# Editing a minibinder against a leucine-binding protein domain

The target is a leucine-binding protein domain-containing protein.

Target sequence: MNIKMQKLLPITAAAMLCVAAASNAAADQVVKIGHVAPLTGGIAHLGKDNENGARLAVEEINAKGLTVDGQKITLQLDPQDDAADPRQATQVAQKLVDDKVVAVVGHLNSGTSIPASKIYSDAGIVQISPSATNPAYTQQGFKTTYRVVATDAQQGPALANYAKSKGIKSVAVVDDSTAYGQGLANEFEKKAKALGLNVMSHDATNDKAVDFRAILTKIKGENPDAIMYGGMDATGGPFAKQAKQLGLRAKIYAGDGVCTEKLADLAGDATDNIVCSEAGASLEKMPGGGAFKAKYEKRFGQPIQIYAPFTYDAVYIIVDAMKRANSTDPAKILAAMPATNYTGVIGKTTFDSKGDLQHGVISLYNYKSGKKSLLDEVKM

Starting binder: MTEAEFRERFPWLNPRQVRRILAFIRRNPGISDEEVFRRVIDVYAALASGYPEESGEEEVYRRLL

In silico complex, binder last:
Amino acid sequence: MNIKMQKLLPITAAAMLCVAAASNAAADQVVKIGHVAPLTGGIAHLGKDNENGARLAVEEINAKGLTVDGQKITLQLDPQDDAADPRQATQVAQKLVDDKVVAVVGHLNSGTSIPASKIYSDAGIVQISPSATNPAYTQQGFKTTYRVVATDAQQGPALANYAKSKGIKSVAVVDDSTAYGQGLANEFEKKAKALGLNVMSHDATNDKAVDFRAILTKIKGENPDAIMYGGMDATGGPFAKQAKQLGLRAKIYAGDGVCTEKLADLAGDATDNIVCSEAGASLEKMPGGGAFKAKYEKRFGQPIQIYAPFTYDAVYIIVDAMKRANSTDPAKILAAMPATNYTGVIGKTTFDSKGDLQHGVISLYNYKSGKKSLLDEVKM
Amino acid sequence: MTEAEFRERFPWLNPRQVRRILAFIRRNPGISDEEVFRRVIDVYAALASGYPEESGEEEVYRRLL
């Protein structure tokens, strides 16, 4: 008796050949969804939050099972780091195209989403930003640009109206020279002027700045009632801290990039001088917000910053489009996007002809003892 | 490329950025759309991040255009 005959008994058993036929069963089709956010640098806490939301959705869908056109699908998240840098954003966008992703959730920043959007548009790949608020993102003539947040054309006016309602009569405006910071600051300034507020100055900084004393000394000399800051928490926190240290009395108004859980760590005692907005419903007012918060914290062991519910829903919206198209082909997914009528954690999502969220909400907050407190919601 | 066409393609650029980059494009007939895009991104990224040695916006344009 040779080795071949002894091994042949298990191998030639009909059950083992049925196992080989079972190995011939259709393997799941792997479908890649790109995710891009800053995973390094000063706002990496926001980018991790974004990725966690998308990952949670992918994990849930895979656990429940997904079939499209009779084919079992395994979703795979393809995460990329753009470092909030426009050049790196275009490089990672091209990498995602080369990786054959069917759709992209991202980018986080307007300053990275806009440059990347040309690459996705040229490839016919849908892009859903969970957080890019600059109006220009969807004004480039592309069919691939979508977002699940309100825009700065809504956020800026909401902040200006609120400032007016609190007796603010004069403002200094500062932007960080990014597409987000400029876009938000410009929309606020336009509305502030229309409301009769005295816009005393508009100065620019950058998204790497650490010393704001020159700008703040100039603004102190102007003595405005408020400062509008267009930028992210990593610079906005230190900006507010230095304003307090220099003795400025001005209230600080800012957008969603400042309105974070981490802000208290960045601004210290100056946190309570900040009024900020989010380009969506508050977590406590979201239809699925409480349940989402609980499962997010259980899964990741940390608080939500802002955008995790939006990236979570963006993944489900892509899968909804995939199901309606009955296809995993990027072009057919893209063609199904305009008909989106999806109810998720963040509420109901429908899009206009440019890919902008319809019926958006702007939430307004201040901080009390370093804790975010809802002031109002402005419906569209 | 006309100013209107350039502004439609790069709607986030401010008026100074538009003026300087469009002047560069007009000085370089035959420049590809890919190279235009790359130059726009390089200038935009440098201005957004600040210039490491000098804060001068003009130095960014001289170096990159």

Nothing here is measured in a laboratory: the structures and all changes in binding are computed predictions.

## Helix 3 and its flanking helices

What happens when the starting binder takes E to D at position 8 in helix 1, with L to D at position 47 and A to G at position 48 in helix 3?

The combination is predicted to be harmful, so the starting design remains the current lead. Originally, binder A48 rests against target T178 and shares a backbone hydrogen bond with target D207, while binder E8 and L47 only graze the surface. The variant cannot be placed reliably on the target. Glycine and aspartate both favor helices less than the residues they replace, so helix 3 may loosen.

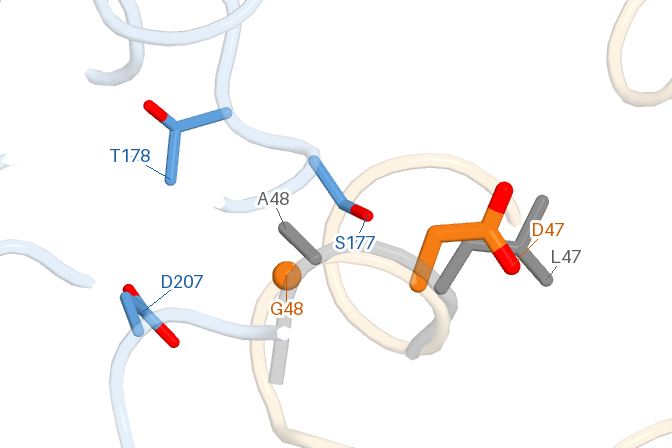
A to G at position 48 and L to D at position 47, with old side chains gray, new ones orange, and target S177, T178 and D207 blue. Throughout, dashed lines are the polar contacts of just the one model drawn; a bond that most other predictions lack is treated as absent in the text.

How about E to R at position 8, with E to D at position 34 and F to W at position 37 in helix 3?

This variant is predicted to bind more tightly and becomes the current lead. Binder D34 forms a salt bridge with target K118, where the glutamate had no lasting contact. The larger ring of binder W37 keeps target T90 and K118 and trades P115 for I119. Position 8 stays peripheral, and binder P11 and I41 lose some packing. Charge pairing and a broader aromatic surface are plausible benefits, but the trial cannot separate them.

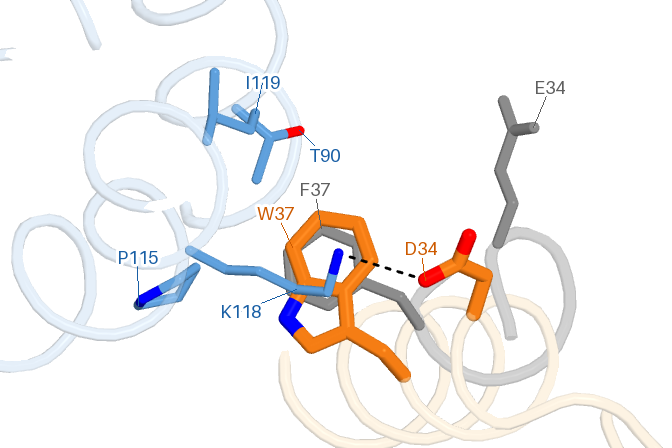
F to W at position 37 and E to D at position 34, beside target T90, P115, K118 and I119.

What comes of L to F at position 47, together with P to A at position 52 in helix 4?

The pair is predicted to be helpful, and both edits are kept. Binder F47 only brushes target S177 and N206, and position 52 has no steady contact before or after. Elsewhere, binder E53 gains a hydrogen bond to target N206 and binder I41 regains target P86 and R87, although binder A45 leaves P86. Removing a proline may let helix 4 settle differently.

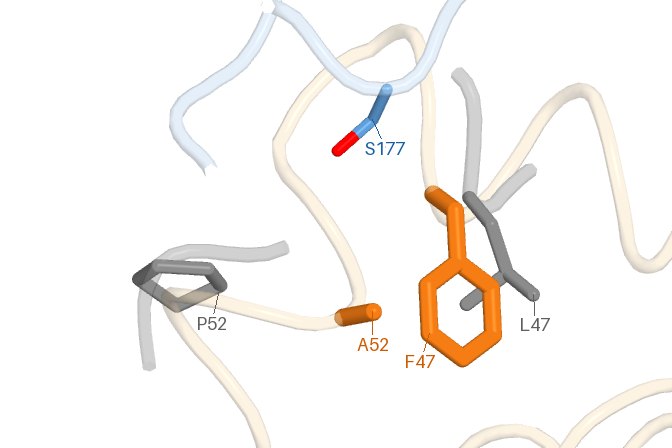
L to F at position 47 and P to A at position 52, with target S177.

What if the middle of helix 3 takes I to V at position 41 and D to T at position 42?

The design is predicted to bind more weakly, and the current lead stands. Binder I41 spans target P86, R87 and P115, whereas the shorter valine reaches only P86. Neutral threonine gives up the salt bridge from binder D42 to target R87. Either loss could outweigh the packing gained by binder Y44 and A45.

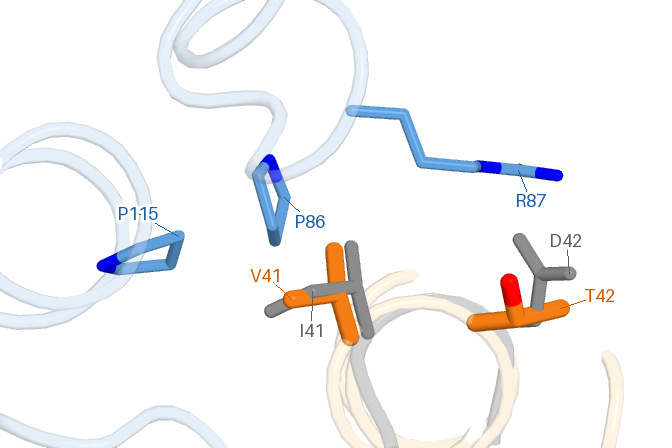
I to V at position 41 and D to T at position 42, facing target P86, R87 and P115.

How does the binder respond to R to N at position 9 in helix 1, plus A to G at position 48?

These edits are predicted to be harmful and are dropped. Position 9 skims target Q140 either way, and binder G48 preserves the backbone bond to target D207. Binder W37 loses target T90 while other packing appears, so the contacts give no clear explanation. Glycine's flexibility is a possible cost shared with the first trial, though neither tests it alone.

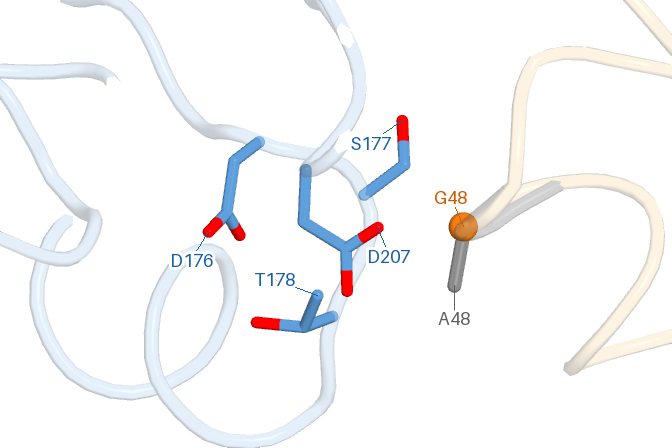
A to G at position 48, near target D176, S177, T178 and D207.

## The rim and the residues behind it

What does E to Q at position 53, in helix 4, do alone?

It is predicted to be harmless but no real gain, so the current lead keeps glutamate. Binder Q53 retains the hydrogen bond to target N206, adds one to the backbone of T205 and lies against both residues. Meanwhile, binder I41 loses target R87. The negative charge appears dispensable, which suits a neutral partner such as asparagine.

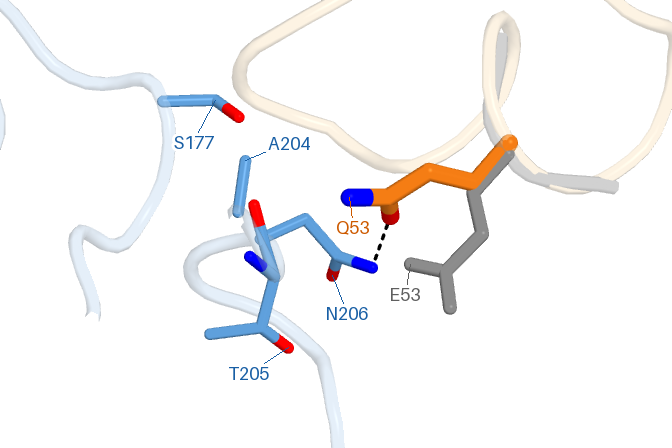
E to Q at position 53, with target S177, A204, T205 and N206.

And V to A at position 18, in helix 2?

This single edit is predicted to be helpful and joins the current lead. Neither side chain makes steady contact with the target, so the effect is presumably indirect, perhaps a shift in how the binder's helices fit together. Binder W12 picks up target A136, binder Y44 packs against target A179, and binder D33 pairs with target K118. In exchange, binder W37 loses target T90, and binder D42 loses its bridge to target R87.

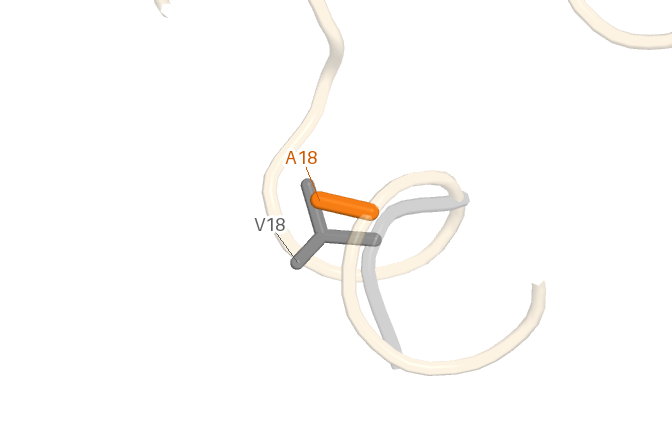
V to A at position 18, with no target residue close enough to draw.

What follows from R to Q at position 8 and F to Y at position 10, in the loop after helix 1?

Together they are predicted to make the design bind more tightly, and both carry forward. Binder position 8 still only grazes target Q139, and position 10 stays off the interface. The gain may come through other binder residues: R9 meets target F142, N14 hydrogen-bonds to target Q182, and W37 recovers target T90. Binder P11 loses target A136, and the bridge from binder D33 disappears.

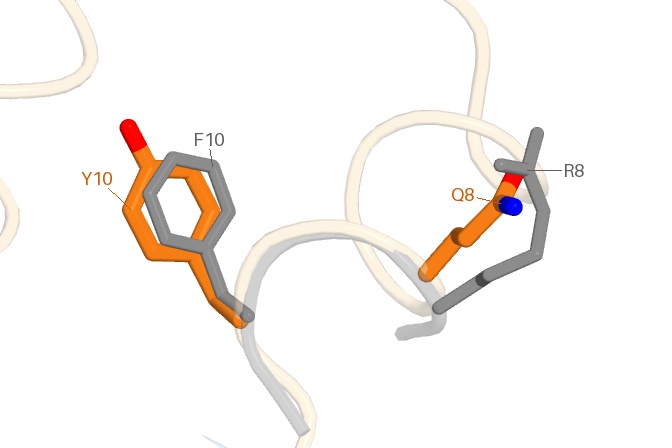
R to Q at position 8 and F to Y at position 10, with no target residue near enough to show.

## The face of helix 3 and the adjoining loop

What is the effect of D to E at position 42, Y to F at position 44 and, in the loop, G to S at position 50?

The set is predicted to be very harmful and is discarded. In the current lead, binder D42 again bridges to target R87, and glutamate preserves that pairing. Binder F44 still packs but, lacking a hydroxyl, loses the hydrogen bond to the backbone of target A179. Binder N14 also lets go of target Q182. The missing hydroxyl is a natural suspect, though position 50, which only skims target N206, may need glycine's backbone freedom.

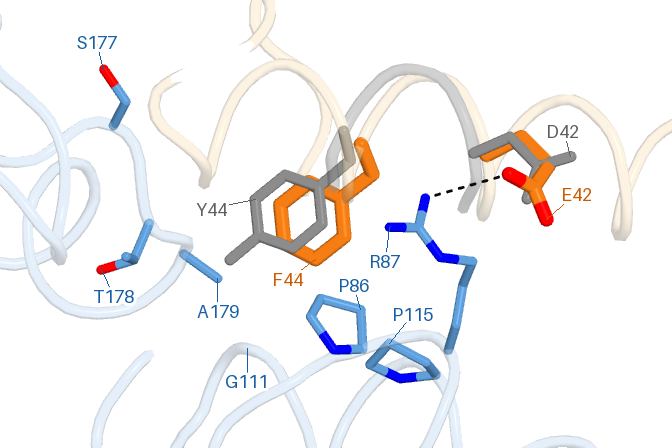
Y to F at position 44 and D to E at position 42, among target residues including P86, R87, G111 and A179.

What about D to Q at position 42 with G to H at position 50?

This design is predicted to bind much more weakly, leaving the current lead in place. Uncharged binder Q42 loses target R87, and H50 merely brushes target K208. Binder I41 comes away from target P86 and R87, while binder A48 meets P86 and loses its backbone bond to target D207. This suggests that helix 3 shifts, through the lost charge, an altered loop or both.

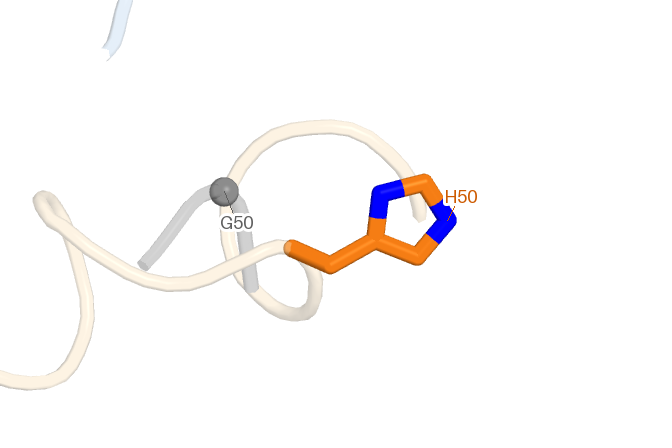
G to H at position 50, with the old binder laid onto the new pose and no target residue close enough to draw.

How do I to L at position 41 and S to V at position 49 fare?

They are predicted to be strongly harmful, and neither is kept. Binder L41 touches target P86, R87 and P115 just as isoleucine does. Binder V49 presses on target K208, where serine lightly touched N206, D207 and K208. The contacts do not account for so large a drop. Leucine's shape may fit less well, or a branched, nonpolar valine may suit this polar loop poorly.

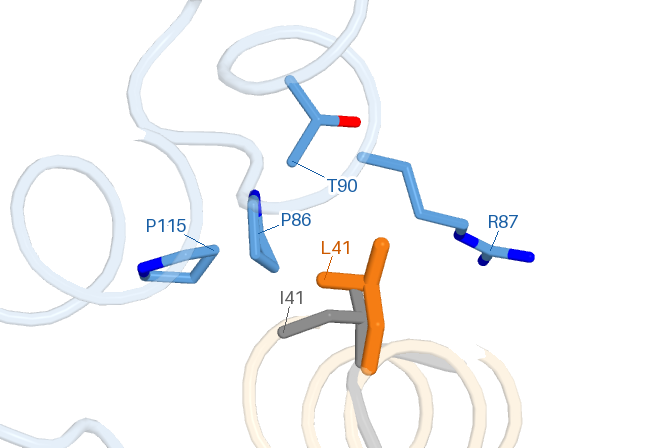
I to L at position 41, against target P86, R87, T90 and P115.

What happens with just A to V at position 45?

The variant is predicted to bind far more weakly, so alanine stays. Both side chains sit against target P86 and R87, but the distant bond from binder N14 to target Q182 is lost. With only one edit, the cost belongs to valine. Its extra bulk probably crowds a close fit and may tilt the binder.

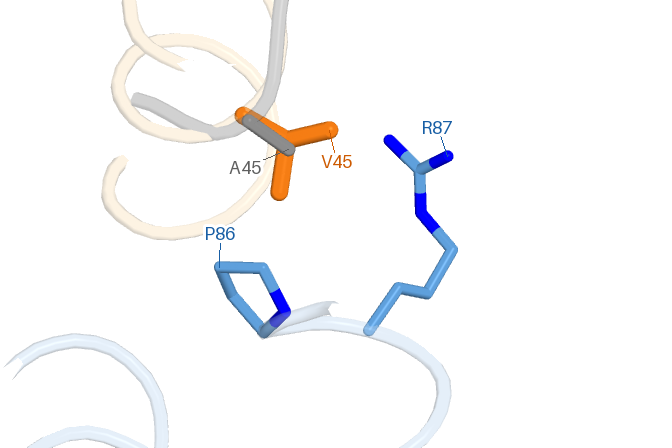
A to V at position 45, beside target P86 and R87.

What results from R to F at position 38 and Y to P at position 44?

The pair is predicted to be severely harmful and is not adopted. Binder R38 has no steady partner, but Y44 nestles among target P86, G111, T178 and A179 and bonds to the A179 backbone. The variant has no dependable modelled placement. Proline removes both ring and hydroxyl and probably disrupts helix 3, although a cost at position 38 cannot be excluded.

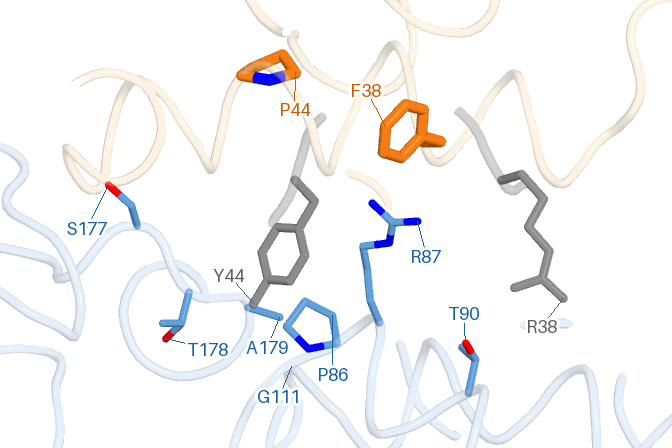
Y to P at position 44 and R to F at position 38, with the variant laid onto the earlier design's pose near target residues including P86, R87, T178 and A179.

## The whole interface

Which design comes out best?

It is the lead from the eighth trial, which has a confidently modelled interface and is predicted to bind far more tightly than the start. Its new residues are Q8, Y10, A18, D34, W37, F47 and A52.

Final binder: MTEAEFRQRYPWLNPRQARRILAFIRRNPGISDDEVWRRVIDVYAAFASGYAEESGEEEVYRRLL

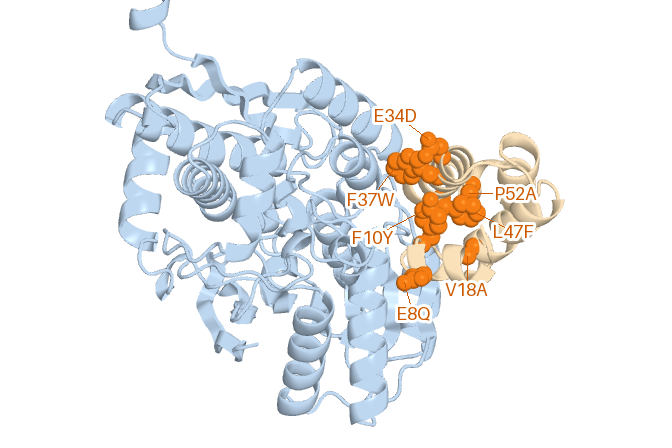
The final complex, with the target pale blue, the binder pale orange and side chains that differ from the start as orange spheres.

What does this target want from a binder?

The predictions favor a helix 3 that fits closely over target P86, R87, T90 and P115, with a large aromatic at binder position 37, isoleucine at 41 and a small alanine at 45. Binder Y44 supplies a ring for packing and a hydroxyl for the backbone of target A179, while binder A48 bonds through its backbone to target D207. Acidic residues at binder positions 34 and 42 complement target K118 and R87. Around the rim, binder R9 and W12 add packing, N14 adds a hydrogen bond, and position 53 accepts glutamate or glutamine. Away from the target, alanine is favored over valine at 18.

The clearest thing to avoid is valine at binder position 45. With less certainty, because the edits come in combinations, the predictions also discourage replacing binder I41, Y44 or G50, neutralizing D42, and placing glycine at 48 or valine at 49.